Mutations in a nanobody designed against alkaline-shock protein

The target is alkaline-shock protein from Bacillota, possibly a single domain of it.

Target sequence: MKKLLGNNTKGVTAYGDNVLFSIIQLATLEISGVDSLVGKGVKMNIAAGIVNVSVTIKVRADVSCADVAFRVQNNIKRTLETTTDFKAGTIDVNILGVEFKEYKDINTL

Starting nanobody, numbered sequentially along the chain: QVQLVESGGGLVQAGGSLRLSCAASGSTSGIRGMGWYRQAPGKQRELVAAITSSGKTLYADSVKGRFTLSRDNAKNTVYLQMNSLKPEDTAVYYCNVLVRRKYWGQGTQVTVSS

Folding the sequences together gives this model.
Amino acid sequence: MKKLLGNNTKGVTAYGDNVLFSIIQLATLEISGVDSLVGKGVKMNIAAGIVNVSVTIKVRADVSCADVAFRVQNNIKRTLETTTDFKAGTIDVNILGVEFKEYKDINTL
Amino acid sequence: QVQLVESGGGLVQAGGSLRLSCAASGSTSGIRGMGWYRQAPGKQRELVAAITSSGKTLYADSVKGRFTLSRDNAKNTVYLQMNSLKPEDTAVYYCNVLVRRKYWGQGTQVTVSS
């Protein structure tokens, strides 16, 4: 069965890029090791049924940045391609910072 | 495959409160996220609030501090407590659940009068 909103080259724009943004945000946040998004944390470009994504995150201090980035990339791709008719293009994961419990206070003291 | 039952909308004066609820039934194993979107006339549908299976939450900047999303996992139900309502909150509010695919409710109207 075809998804009701699966043809995002034309028809799904009625629900708008805001729904697509939120799908990518949720797919990023559900990954273990991701602490938070930086701001809205997502930029995207859609062309010819392909979604190119850049996410910006903070990760927990005790995780491999490369492992977290890989898992985020894979989950964004899978979520996009299972919930929409879009294909995932490039998925860049930018790690802006590492979150320690109160690490910011420690560093500023 | 997933049925969503929304309730709690209506007409309210500015500064007032409403509580929306959404119960999911059917093929609900493996729910990844639940939440609320809204669409005002002439505008795109936007996220209001959502919660992941791990309990992380998202709120639109325009509702932070005024709206609170909570979840009852045993009932597969989310509640949106909307306080300090403003006329710009007027919209159709749609429940949404993500399993393998996104499922949407029929929508509930929230109208905030001045």

All structures and changes in binding described here are computational predictions, not measurements.

Trial 1. The mutation R to G at position 100, in the nanobody's CDR3, gives a large predicted loss. In the starting design, R100 hydrogen bonds through its backbone to target T82. The variant cannot be placed on the target with confidence, so its contacts are unknown. Glycine has the backbone atoms for the same bond, but its flexibility may leave the loop less able to hold them in position. The starting design remains the baseline.

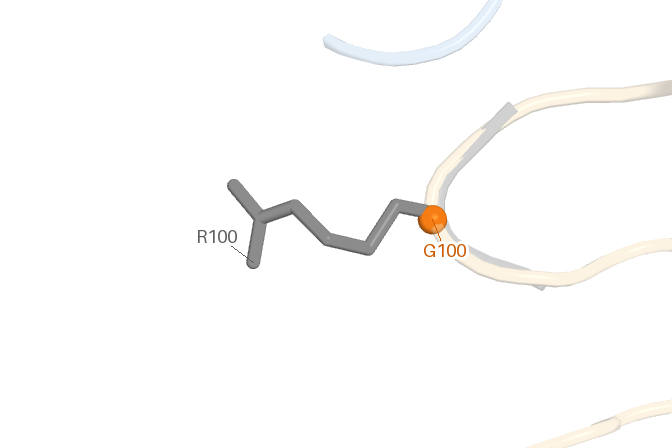
R to G at position 100, overlaid on the earlier pose, with the old side chain gray, the new residue orange and no target residue (blue in the close-ups) near enough to draw. These views use one predicted model apiece and draw its polar contacts as dashes; only those that persist from model to model count as bonds in the text.

Trial 2. Changing K to M at position 56 in CDR2, together with L to T at position 98 in CDR3, leads to a large predicted loss. K56 lies against target L29 and hydrogen bonds to the backbone of target L29 and V34, while L98 only grazes target T79 and T83. No reliable pose emerges for the variant. Methionine cannot donate lysine's hydrogen bonds, which is a plausible cause, but the two mutations cannot be judged separately. Neither is kept.

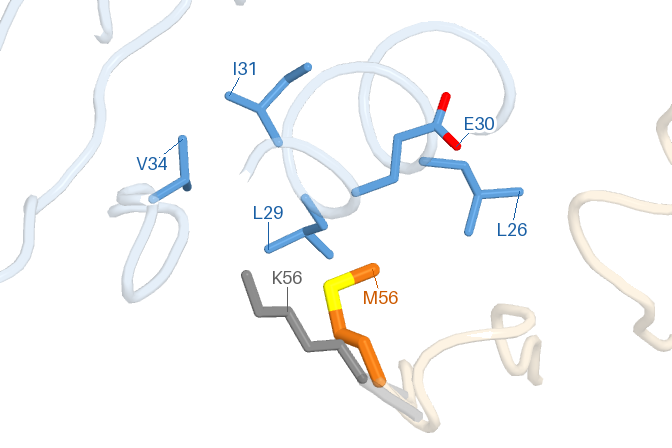
K to M at position 56, overlaid on the earlier pose, with target L26, L29, E30, I31 and V34.

Trial 3. L to N at position 58, in CDR2, produces a large predicted loss. The leucine rests against Q25, L26 and L29 on a target helix, and without it the binding mode becomes uncertain. The two target leucines offer a nonpolar surface, where the polar amide of asparagine would probably give up water without finding a good partner. L58 stays.

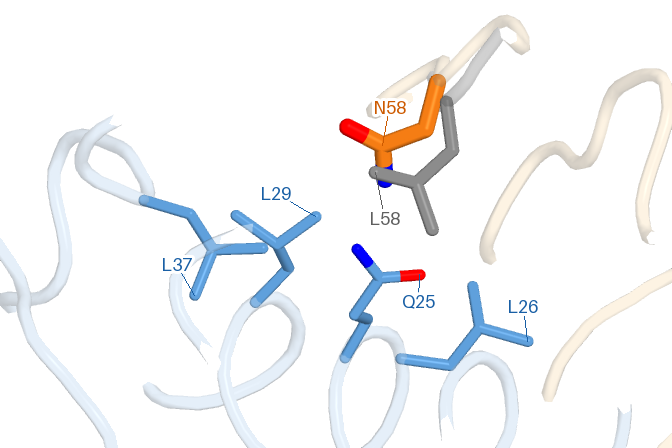
L to N at position 58, overlaid on the earlier pose, with target Q25, L26, L29 and L37.

Trial 4. With R to M at position 32, in CDR1, the result is a predicted loss. R32 forms a salt bridge with target E30, hydrogen bonds to target N75 and T79, and also lies against T79. The methionine variant has no dependable pose. Methionine preserves much of arginine's length but lacks its charge and hydrogen bond donors, suggesting that the polar tip matters here. The baseline is unchanged.

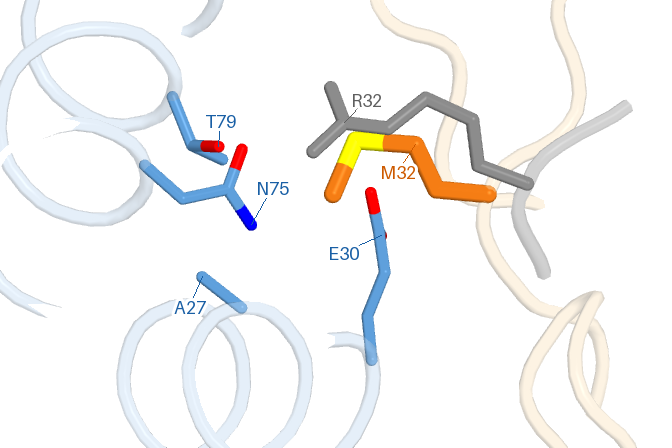
R to M at position 32, with target A27, E30, N75 and T79.

Trial 5. Two mutations, G to Y at position 33 in CDR1 and K to R at position 56 in CDR2, together bring a large predicted gain. G33 makes no consistent contact, whereas Y33 sits against target L26 and E30 and hydrogen bonds to E30 and to the backbone of target A27. R56 retains lysine's contact with target L29 and its bonds to the backbone of L29 and V34, and adds one to the backbone of target D35. The pose shifts, bringing nanobody R32 near the like charge of target R78. Filling the space beside the helix and extending the backbone bonds could each help, and this trial does not distinguish them. The double mutant becomes the baseline.

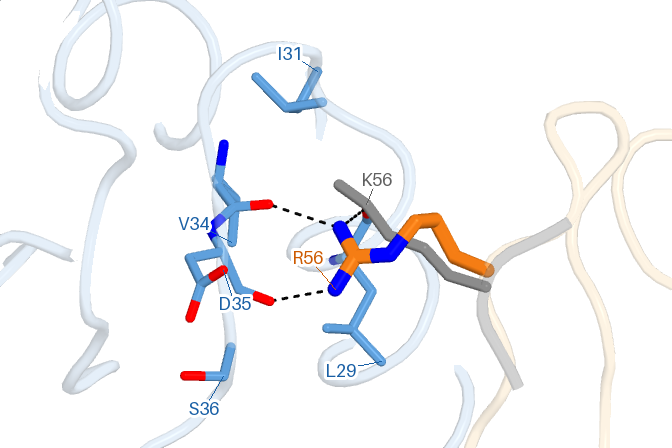
K to R at position 56, with target L29, I31, V34, D35 and S36.

Trial 6. R to D at position 101, in CDR3, results in a predicted loss. In the baseline, R101 hydrogen bonds to the backbone of target T9. The aspartate merely brushes target T82, and the nanobody settles in a different pose. A short acidic side chain has neither the reach nor the donor groups of arginine, which may account for the result. R101 is retained.

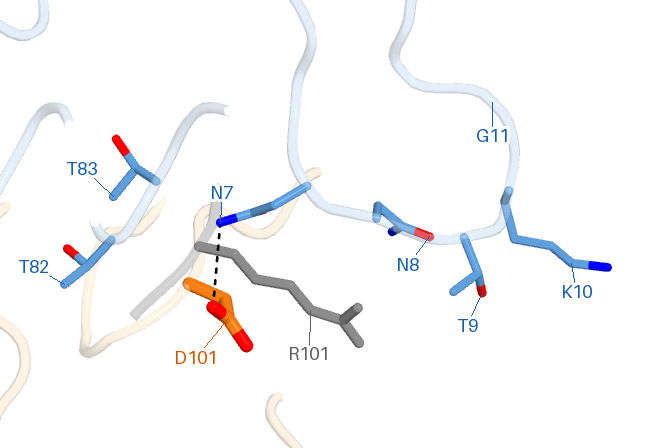
R to D at position 101, with target N7 to G11, T82 and T83.

Trial 7. A large predicted loss follows from R to S at position 32. The baseline arginine pairs with target E30 and both touches and hydrogen bonds to target T79, although it is close to the positive target R78. The serine variant cannot be docked reliably. Since methionine also fares worse than arginine, this site appears to need both length and a positive tip, with the attraction to E30 outweighing any repulsion from R78. The mutation is discarded.

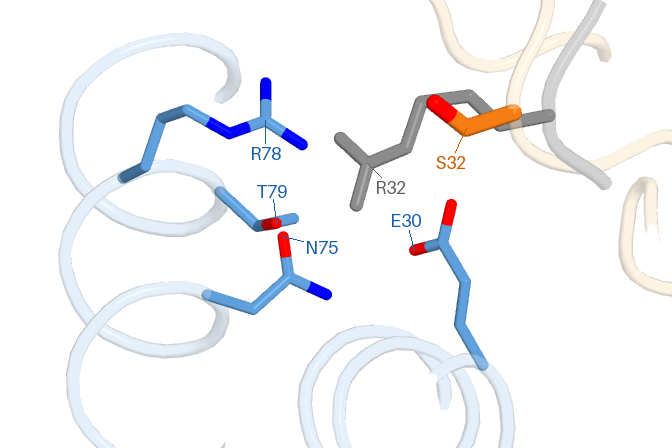
R to S at position 32, with target E30, N75, R78 and T79.

Trial 8. A to T at position 50 in CDR2, combined with R to Y at position 101, gives a predicted loss. T50 contacts target L26 just as the alanine does. Y101 loses the bond to the backbone of target T9 and finds no lasting partner. The pose also moves, and nanobody framework residue R45 parts from target Y15. Losing the T9 bond is a feature shared with trial 6, but the bulkier, branched threonine may also contribute. Neither mutation is carried forward.

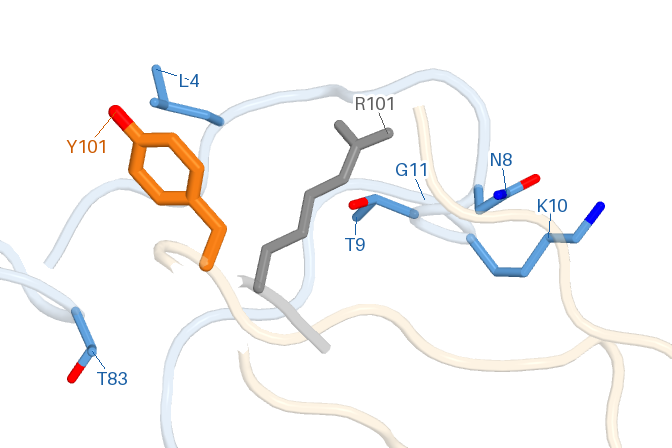
R to Y at position 101, with target L4, N8 to G11 and T83.

Trial 9. The mutation Y to F at position 33 yields a predicted gain. Removing the hydroxyl eliminates the hydrogen bonds to target E30 and the backbone of target A27. The ring stays against target L26 and E30 and now makes close contact with A27 itself. The hydroxyl's bonds apparently do not repay the cost of burying it, and a plain aromatic ring seems to fit the helix better. F33 enters the baseline.

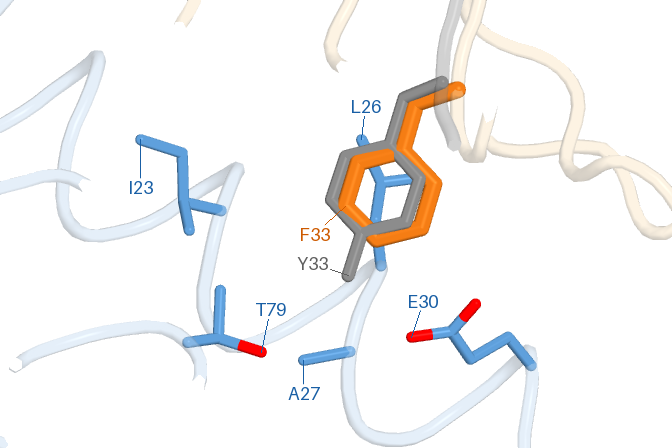
Y to F at position 33, with target I23, L26, A27, E30 and T79.

Trial 10. L to E at position 98 causes a predicted loss. In the current baseline, L98 leans on target T83. Glutamate replaces this with a hydrogen bond to the same residue, while nanobody F33 loses its contact with target A27. A single bond may be poor compensation for putting a charge into a partly enclosed site and unsettling the ring. L98 is kept.

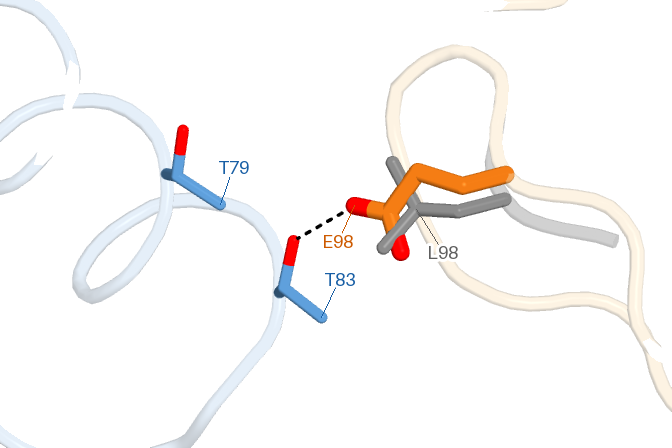
L to E at position 98, with target T79 and T83.

Trial 11. For R to P at position 56, made together with K to R at position 102 in CDR3, the predicted loss is large. R56 touches target L29 and bonds to the backbone of target L29, V34 and D35, and K102 lies along target V19 and I23. The variant's placement is too uncertain to assign contacts. Proline cannot donate hydrogen bonds and restricts the loop's shape, making it the likelier cause, although a contribution from R102 is not excluded. The baseline stands.

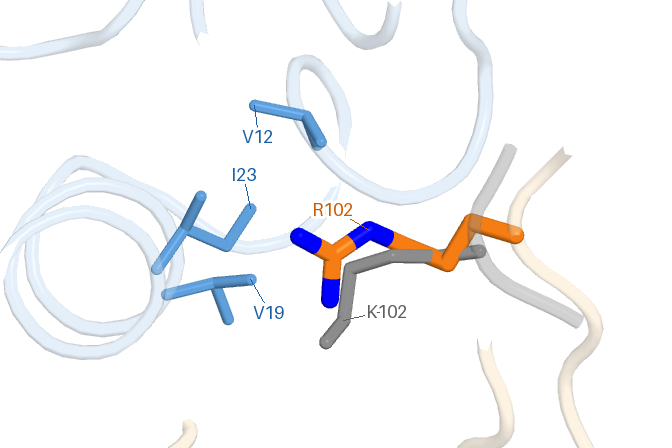
K to R at position 102, overlaid on the earlier pose, with target V12, V19 and I23.

Trial 12. Introducing L to W at position 98 gives a predicted loss. Tryptophan touches target T83 as leucine does, but nanobody R32 no longer rests against target T79, and F33 loses contact with target A27. The large ring probably crowds the interface without gaining a new partner. Together with trial 10, this suggests that a medium-sized nonpolar residue here helps CDR1 stay seated. The mutation is not adopted.

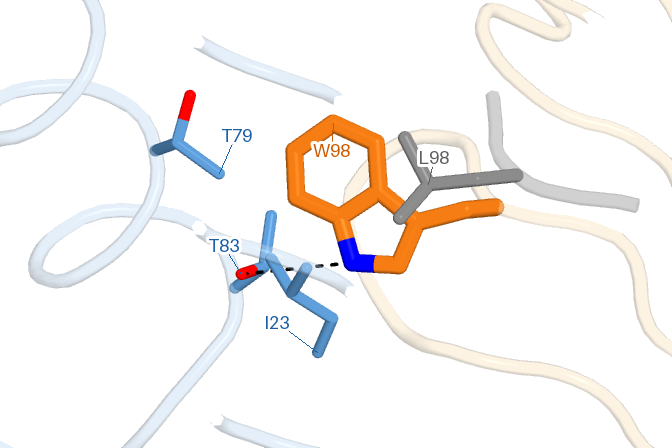
L to W at position 98, with target I23, T79 and T83.

Trial 13. Reverting R to K at position 56 leaves predicted binding essentially unchanged. Lysine keeps the contact with target L29 and the bonds to the backbone of target L29 and V34, and it touches target D35 instead of bonding to its backbone. Either long, positive donor therefore seems adequate. This points to position 33 as the main source of the gain in trial 5, although the comparison here is made with phenylalanine at that position. R56 remains in the baseline.

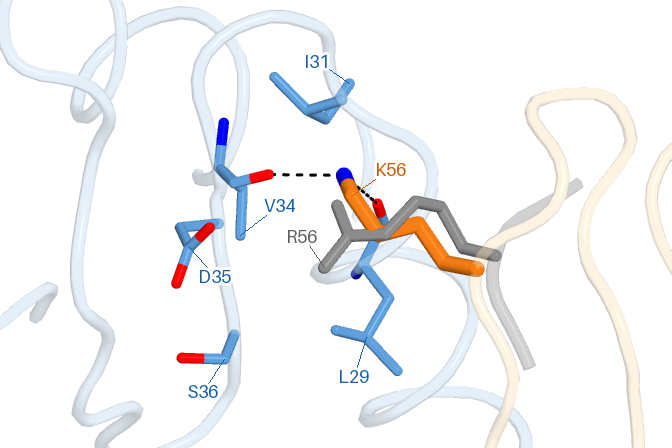
R to K at position 56, with target L29, I31, V34, D35 and S36.

Trial 14. F to L at position 33 incurs a large predicted loss. Phenylalanine spans target L26, A27 and E30, but leucine reaches only L26. Elsewhere, nanobody K102 loses contact with target V19, and framework residue D61 gains a salt bridge with target K40. Nonpolar character alone appears insufficient at position 33, where a broad, flat ring covers more of the helix. F33 is retained.

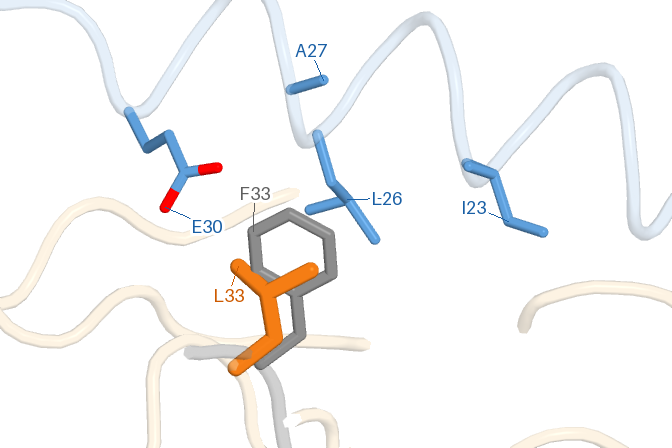
F to L at position 33, with target I23, L26, A27 and E30.

Trial 15. Changing K to L at position 102 produces a predicted gain. Lysine contacts target V19 and I23, and leucine only I23. However, nanobody F33 now reaches I23 too, D61 pairs with target K40, and R100 regains its backbone bond to target T82. Removing a charge beside nonpolar residues plausibly lets the surfaces close around I23. The K40 salt bridge also appears in trial 14, so it is unlikely to explain the gain alone. This variant becomes the baseline.

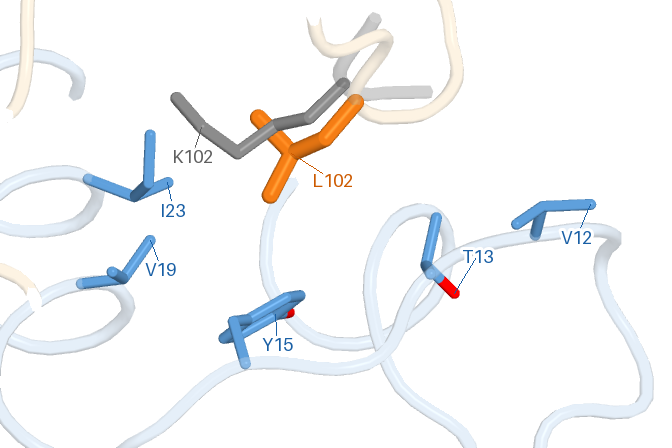
K to L at position 102, with target V12, T13, Y15, V19 and I23.

Trial 16. The mutation T to K at position 52, in CDR2, leads to a large predicted loss. T52 sits against target E30. Lysine forms no salt bridge with that glutamate, bonding instead to the backbone of target L29, and the pose shifts. Nanobody Y37 gains a hydrogen bond to target Q25, while L102 and W104 pick up contacts with target V19 and S22, respectively. At the same time, F33 separates from target I23 and A27, and Y37 from V19. The longer side chain probably displaces the nanobody, trading well-fitted contacts for less useful ones. T52 stays.

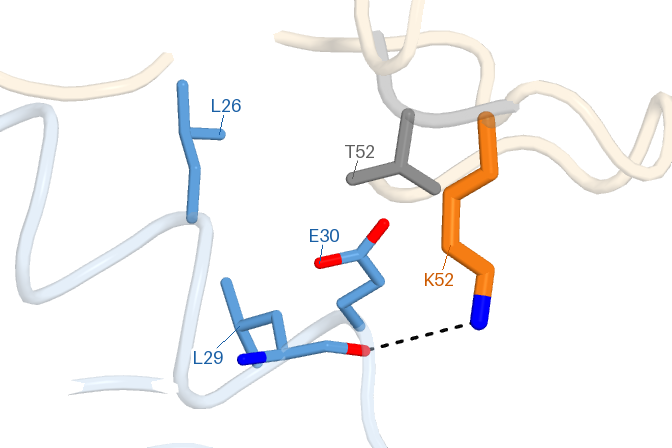
T to K at position 52, with target L26, L29 and E30.

The best design is that of trial 15, which has a confidently modelled interface and shows a large predicted gain over the start. It carries G to F at position 33, K to R at position 56 and K to L at position 102.

Final nanobody sequence: QVQLVESGGGLVQAGGSLRLSCAASGSTSGIRFMGWYRQAPGKQRELVAAITSSGRTLYADSVKGRFTLSRDNAKNTVYLQMNSLKPEDTAVYYCNVLVRRLYWGQGTQVTVSS

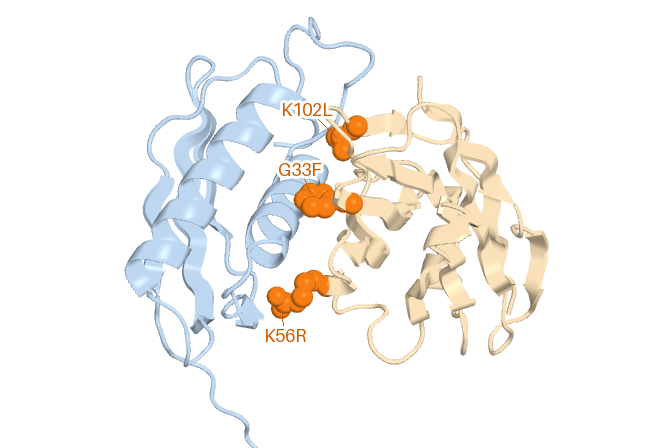
The final complex, with the target pale blue, the nanobody pale orange and the side chains that differ from the start shown as orange spheres.

The predictions favor a nanobody that covers the target's helical face from V19 to E30 with closely fitting, mostly nonpolar side chains. Position 33 does best with an aromatic ring, phenylalanine ahead of tyrosine, lying across target I23, L26, A27 and E30. Leucine suits position 58 against target L26 and L29, position 102 against I23, and position 98 against T83. Nanobody framework residues Y37, R45, L47 and W104 cover target V19 and S22 in the model, though their importance is untested.

Around this core, the predictions favor arginine at position 32 for target E30 and T79, and arginine or lysine at position 56 for the target backbone at L29 and V34. They also support keeping both CDR3 arginines, R100 and R101, and the compact threonine at position 52. The changes to avoid are removing the charge at position 32, shrinking the ring at 33, making 58 polar, placing glycine at 100 or aspartate at 101, and adding bulk or charge at 52 or 98. An extra hydrogen bond or salt bridge is not expected to compensate for a poorer fit of F33 against the helix.